User: A glutamate on a helix of LafD, from Photobacterium, lies among several hydrophobic side chains of a nanobody modelled against it. What holds this pair together?

The target, possibly one domain of LafD: MMLNNTQVRQLTVQLNQSYKRKEWQTVRKIDKEIYSMLAELKQQPALAESLRRDILQLKKVHLAAMSACEIEKAHLGQMLAKFQSQREGVSEYQQVEMAGGFIR

The starting nanobody: QVQLVESGGGLVQAGGSLRLSCAASGFSKDRALMWWYRQAPGKEREWVAAILWANNNKWYADSVKGRFTISRDNAKNTVYLQMNSLKPEDTAVYYCNVKDIPSIISTPSYWGQGTQVTVSA

Folding the sequences together gives this model.
């Protein structure tokens, strides 16, 4: 993909909308796209400098989105723990879900 | 290597205040999400407050909103938890934690050893 300012700004807008709407699958996809973009830019310092302002803005939104995801994980984890302590009959399904969600 | 040292715990009467400190070193300020957790005897560890070091954004658990304030001092590499209007149910060991915020795939975290807060009726 040939990078330009429009593409960087589009990622920023999409990321900002996705995390605010709690569309975590989309946030994960965009995170992977950002990783690939930064790896490419390491090999093109002149291009990276020309995109500097837009990349800095993307970085700010990216950090906000990842932090929001971590806070949501913490909130859901505490909710699931409360349900497990209150409902004995659901424990096997919750243990599978909690193991998948609490691997850190 | 990351090191976190909590201090400021103690015994306080209900309605009183305490300020906890977490002296931190070896963390990446531009990606650090700093947390306070607590654990009462016989209960699971629960988060209390969080602060994103880079932009000072803050979050609180519902049980402490309006009573606790998280903050940080960039020059001292220290995170604080100001606890006001303390209740006996706030009695717990309080832990400082830092998570580096990389991709969603991996989030390494580091813990301090904790400081005891006891709130008497």

Model: All structures and binding outcomes here are computed, and none has been measured. Numbering runs sequentially along each chain, without an antibody scheme. That glutamate is the target's Glu70, touched by the binder's Leu33 and Trp35 in CDR1 and Ile101 in CDR3. In CDR2, Leu52 rests on the target's Leu63 and Ser67, and Trp59 on its Ile71. Framework Trp47 meets the target's Ala74 and hydrogen-bonds to its Gln78. Each design mutates the baseline, the best nanobody so far.

User: The binder's Ile104, in CDR3, grazes the target's Asp31. Would swapping the baseline for Ile104 to Val improve our hit?

Model: No, it is predicted to be a lateral change. Valine settles against Asp31, but closer contact between a hydrocarbon and an acid probably offers little. Ile104 stays.

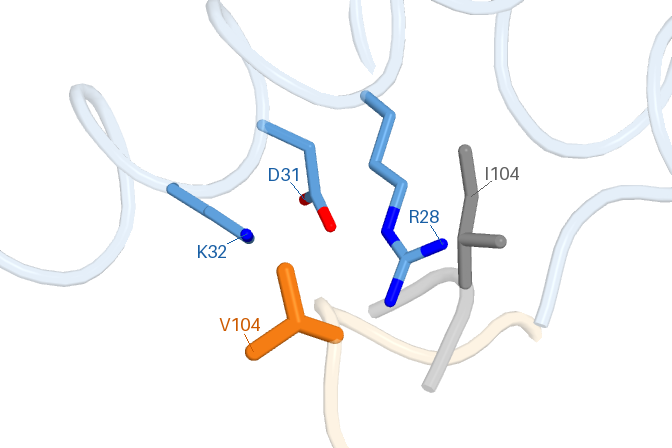
Ile104 to Val near Arg28, Asp31 and Lys32, with the old binder laid onto the new pose; old side chains are gray, new ones orange and target residues blue. Only one of the repeated predictions is pictured each time, with dashes for its possible hydrogen bonds; the text goes by what most predictions agree on, which may be fewer bonds.

User: At that same spot beside Asp31, describe the predicted binding consequence of Ile104 to Leu.

Model: None. Leucine reaches the target's Arg28, Met66 and Cys69, yet the added contacts bring no clear gain. The position seems indifferent among these aliphatic side chains, and the baseline stands.

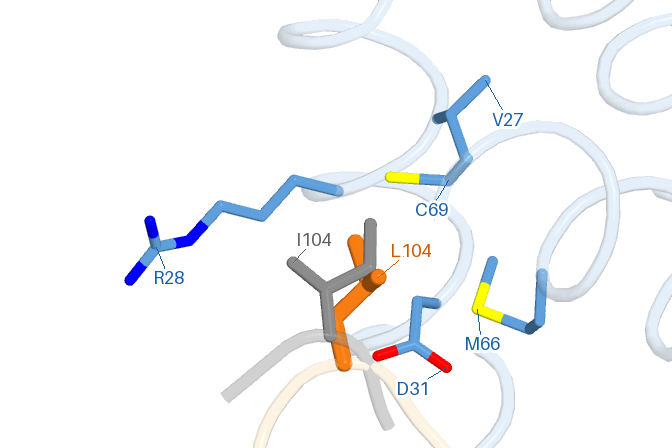
Ile104 to Leu, with the target's Val27, Arg28, Asp31, Met66 and Cys69.

User: In CDR1, the binder's Asp30 brushes the target's Lys59 and Leu63. Is Asp30 to His likely to make it stickier?

Model: No, predicted binding is essentially unchanged. Histidine only skims Leu63, while the binder's Ile104 moves against the target's Asp31. The acid seems too peripheral to matter much, and the mutation is not kept.

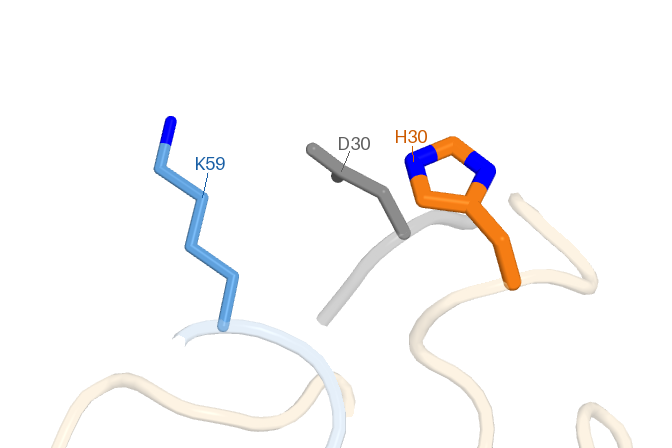
Asp30 to His, with the target's Lys59.

User: The binder's Ser103, in CDR3, makes glancing contact with the target's Asp31. How does Ser103 to Asp change affinity?

Model: It probably lowers it sharply, and the prediction finds no reliable binding arrangement. Placing one carboxylate near another could cause repulsion, though that is an inference from the baseline's geometry. Serine stays.

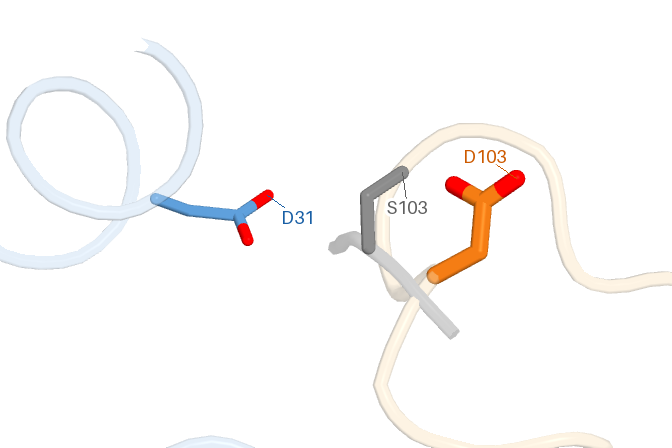
Ser103 to Asp, with the target's Asp31.

User: The binder's Leu33 lies against the target's Ser67 and Glu70. Would Leu33 to Tyr improve on the baseline?

Model: No, a large setback is predicted, with no trustworthy docking to inspect. Leucine sits near the middle of the interface, where a longer, rigid ring may not fit. It is retained.

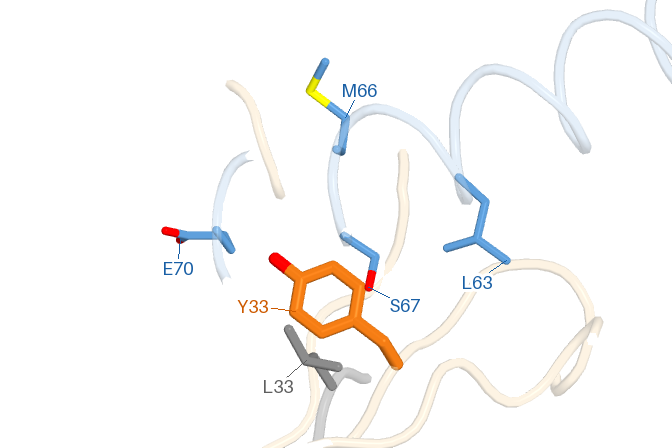
Leu33 to Tyr, with the target's Leu63, Met66, Ser67 and Glu70.

User: The binder's Trp59 covers the target's Ile71. What is expected from Trp59 to Ile?

Model: Decline, and a steep one. The nanobody can no longer be placed with confidence. Isoleucine is hydrophobic too, but probably lacks the reach and broad face that the indole offers Ile71. Tryptophan remains.

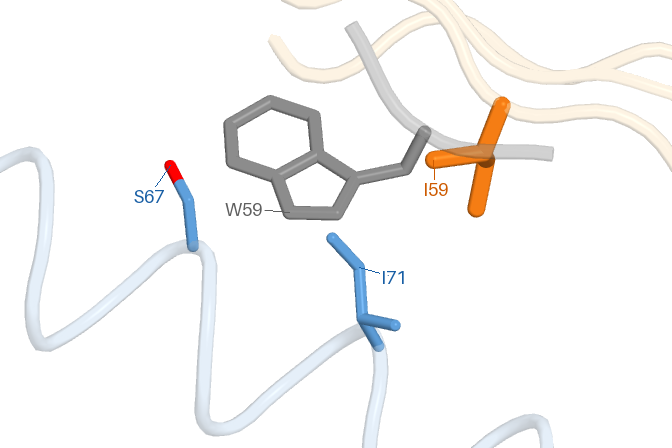
Trp59 to Ile, with the target's Ser67 and Ile71.

User: At the base of CDR3, the binder's Lys99 just reaches the target's Glu70. Is Lys99 to Glu likely to be stickier?

Model: No, it is predicted to be far less sticky, and its position on the target becomes uncertain. Reversing the charge presumably turns attraction to Glu70 into repulsion, so even a light contact may matter. Lysine stays.

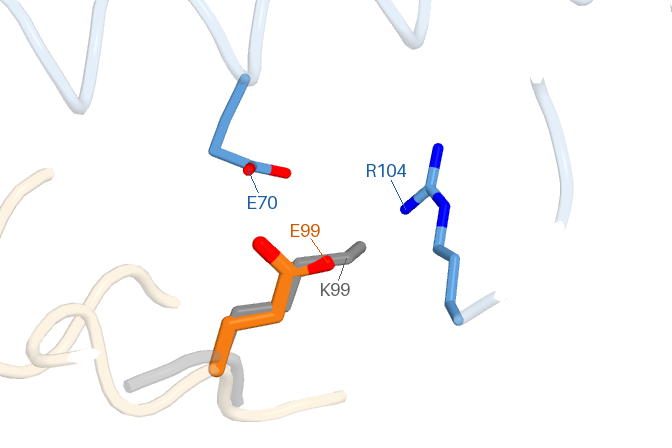
Lys99 to Glu laid onto the earlier design's pose, with the target's Glu70 and Arg104.

User: The binder's Ile101 nestles against the target's Leu63, Met66 and Glu70. How does Ile101 to Leu affect affinity?

Model: It probably raises it. In the model, leucine touches Leu63, Met66 and Ser67, and the binder's Trp47 gains a hydrogen bond to the backbone of the target's Ala74. Moving the branch one carbon outward may let the side chain lie more comfortably along the helix. This design becomes the baseline.

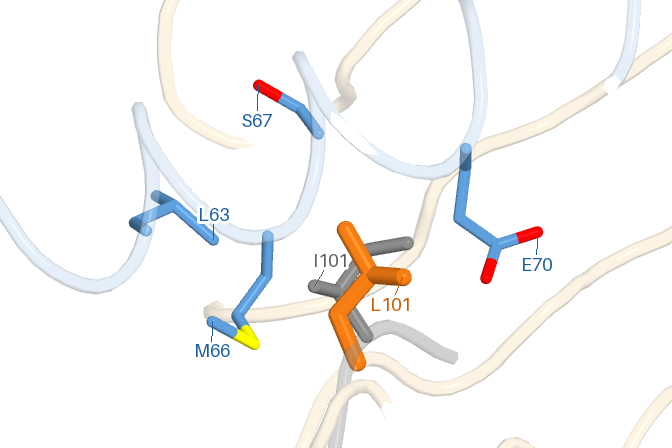
Ile101 to Leu, with the target's Leu63, Met66, Ser67 and Glu70.

User: With Leu101 now on the target's Leu63, Met66 and Ser67, would Leu101 to Pro improve our hit?

Model: No, it comes out as a lateral change in the prediction. Proline makes no lasting target contact, but the nanobody shifts: its Pro102 takes over Leu63 and Met66, and its Leu33 meets Ser67. Covering the patch with a neighbor apparently compensates. Leu101 stays.

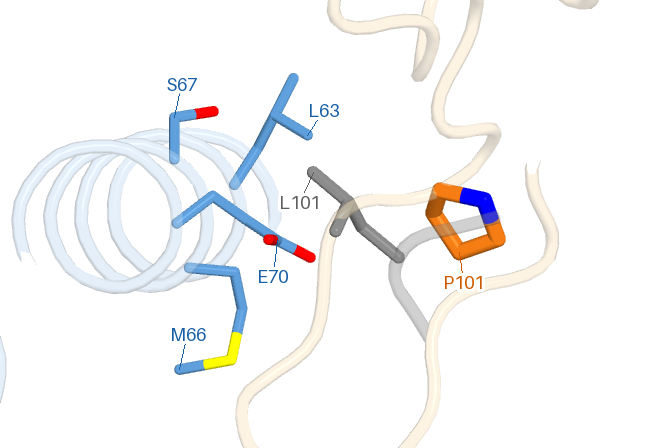
Leu101 to Pro, with the target's Leu63, Met66, Ser67 and Glu70.

User: In this baseline, the binder's Lys99 leans on the target's Glu70. What verdict describes the predicted effect of Lys99 to Arg?

Model: Decline. It is a large one, and no dependable complex emerges. The positive charge is preserved, so the bulkier guanidinium group may be the difficulty. Lysine is kept.

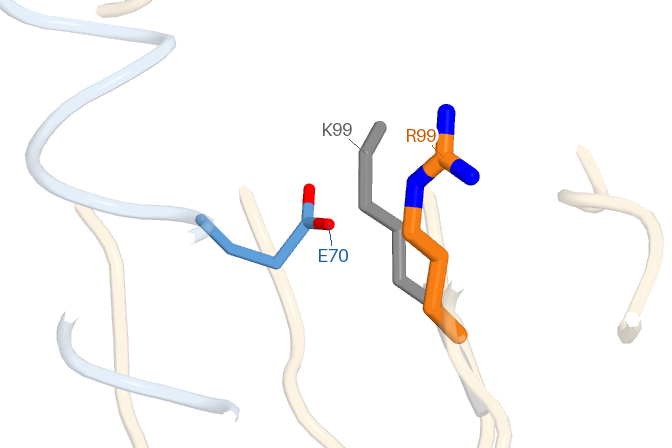
Lys99 to Arg laid onto the earlier design's pose, with the target's Glu70.

User: Farther along CDR3, the binder's Ile105 rests on the target's Lys32. Is Ile105 to Asp likely to make it stickier?

Model: Yes, it is predicted to be stickier. Aspartate forms a salt bridge with the target's Arg28, and the binder's Thr107 comes against Glu70. An acid plausibly suits the basic Arg28 and Lys32 better than a hydrocarbon does. The baseline now carries both Leu101 and Asp105.

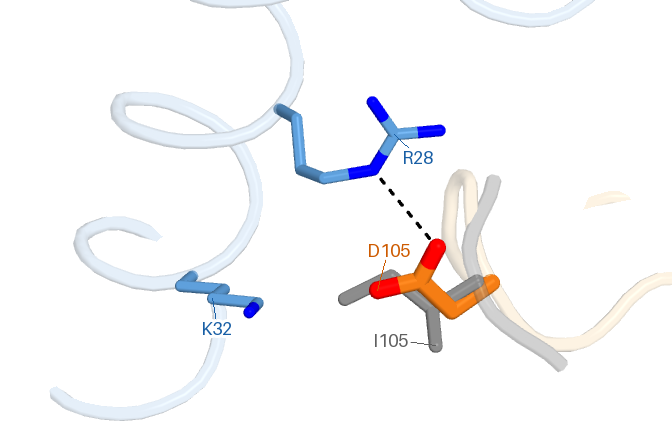
Ile105 to Asp, with the target's Arg28 and Lys32.

User: Here the binder's Leu101 spans the target's Leu63, Met66, Ser67 and Glu70. What does Leu101 to Tyr do to affinity?

Model: It probably lowers it greatly. Tyrosine keeps only Met66 and Glu70 in the model. The binder's Leu33 picks up Ser67, but a salt bridge that its Lys99 makes with Glu70 in this baseline is lost. The ring may be too large to fit without disturbing that pairing, and leucine remains.

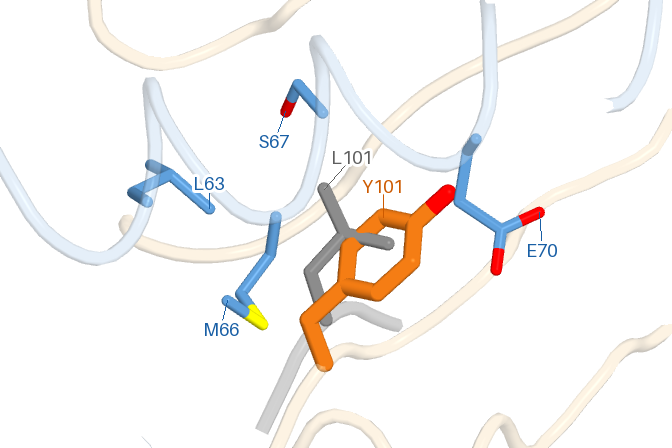
Leu101 to Tyr, with the target's Leu63, Met66, Ser67 and Glu70.

User: The binder's Trp59 still sits on the target's Ile71. Would trading the baseline for Trp59 to Tyr be an improvement?

Model: No, the prediction is a setback. Tyrosine still touches Ile71, and the binder even gains contacts: Asp30 forms a salt bridge with the target's Lys59, Leu33 meets Ser67, and Glu46 hydrogen-bonds to Gln78. Those gains do not explain the decline. Taken with the isoleucine result, it suggests that the full indole surface matters, so Trp59 stays.

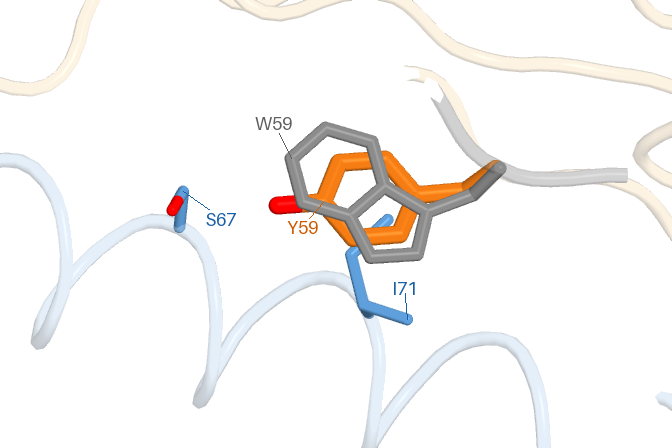
Trp59 to Tyr, with the target's Ser67 and Ile71.

User: The binder's Asn55, in CDR2, has no consistent contact with the target. What binding consequence is expected from Asn55 to Leu?

Model: None. Leucine reaches the target's Lys60 and Leu63, and the binder's Leu33 gains Ser67, but its Ile104 lets go of Met66. The gains and the loss may cancel, or contact at this edge may count for little. The baseline is unchanged.

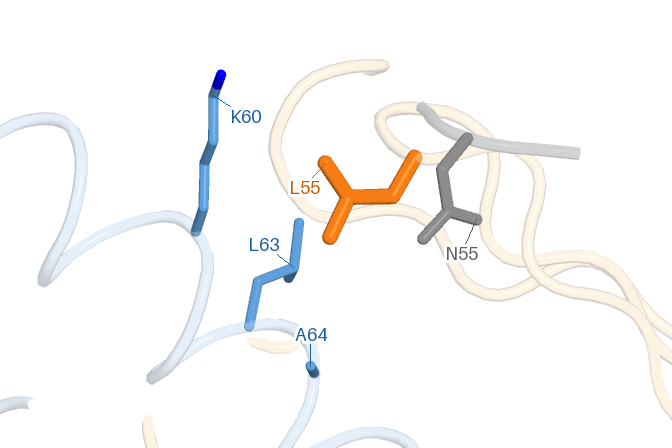
Asn55 to Leu, with the target's Lys60, Leu63 and Ala64.

User: Leu101 still contacts the target's Leu63, Met66, Ser67 and Glu70. With Asp105 present, is the reversal Leu101 to Ile likely to be stickier?

Model: No, it is expected to be less sticky. Isoleucine holds the other three residues but loses Leu63. The binder's Thr107 gains a hydrogen bond to Glu70, while its Lys99 loses the salt bridge there. Leucine now beats its isomer in two backgrounds, which points to shape as the reason, and it stays.

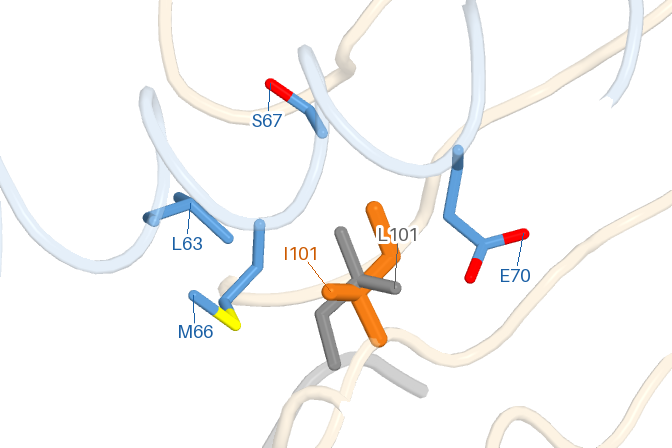
Leu101 to Ile, with the target's Leu63, Met66, Ser67 and Glu70.

User: The binder's Lys99 now both lies against the target's Glu70 and forms a salt bridge with it. How does Lys99 to Arg change affinity in this setting?

Model: It probably lowers it, though the predicted drop is less severe than before. Arginine makes the salt bridge but loses the close packing. Charge alone seems insufficient, and the slimmer lysine presumably fits better. It is retained.

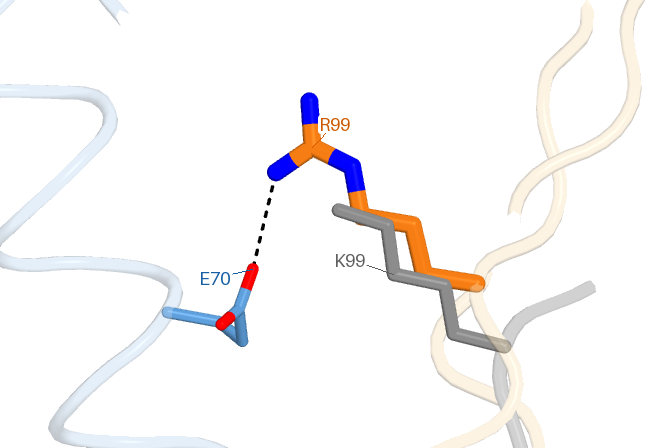
Lys99 to Arg, with the target's Glu70.

User: The binder's Asp105 pairs with the target's Arg28. Would swapping the baseline for Asp105 to Leu improve our hit?

Model: No, a setback is predicted. Leucine finds no stable partner. The binder's Ile104 also loses the target's Arg28 and Cys69, and its Leu101 loses Glu70, although Asp30 gains a salt bridge to Lys59. With both isoleucine and leucine trailing aspartate, the charge pair probably helps anchor CDR3. Asp105 stays.

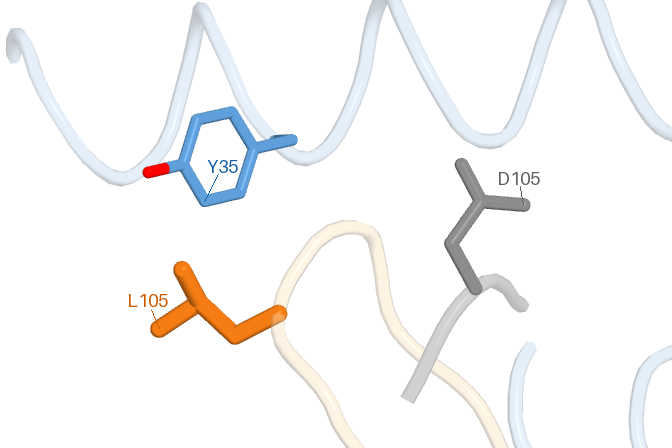
Asp105 to Leu, with the old binder laid onto the new pose and the target's Tyr35 drawn.

User: Which design comes out best overall?

Model: The one combining Ile101 to Leu with Ile105 to Asp. It is predicted to bind far better than the starting nanobody, and its interface is modelled with confidence.

Its sequence: QVQLVESGGGLVQAGGSLRLSCAASGFSKDRALMWWYRQAPGKEREWVAAILWANNNKWYADSVKGRFTISRDNAKNTVYLQMNSLKPEDTAVYYCNVKDLPSIDSTPSYWGQGTQVTVSA

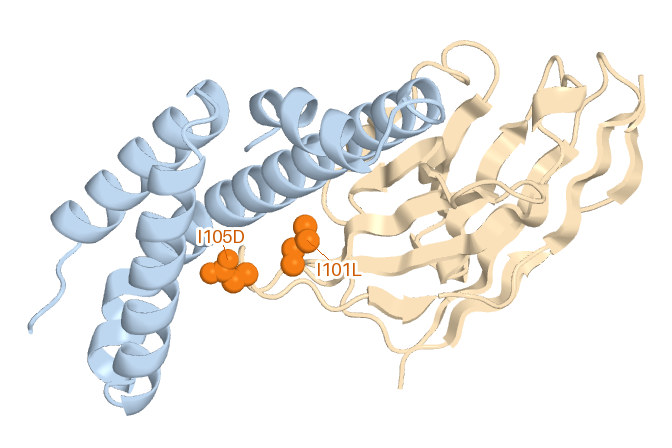
The whole final complex, with the target pale blue, the binder pale orange and side chains that differ from the start as orange spheres.

User: What does this target want from a binder?

Model: The predictions favor well-fitted hydrophobic side chains along the helix running through the target's Leu63, Met66, Ser67 and Ile71. On the binder, that means leucine at 33, tryptophan at 59 and leucine at 101, although proline at 101 does about as well in a shifted pose. The binder's Arg31, Trp35, Trp47, Leu52 and Thr107 also make contacts, but no mutation tests them.

The predictions also favor two charge pairs: the binder's Lys99 with the target's Glu70, and its Asp105 with the target's Arg28. Binder positions 30, 55 and 104 tolerate the substitutions tried without a clear gain.

They disfavor tyrosine at 33 or 101, isoleucine at 101, smaller side chains at 59, glutamate or arginine at 99, aspartate at 103 near the target's Asp31, and aliphatic side chains at 105. Across these designs, shape and well-placed charge appear to matter more than simply adding contacts.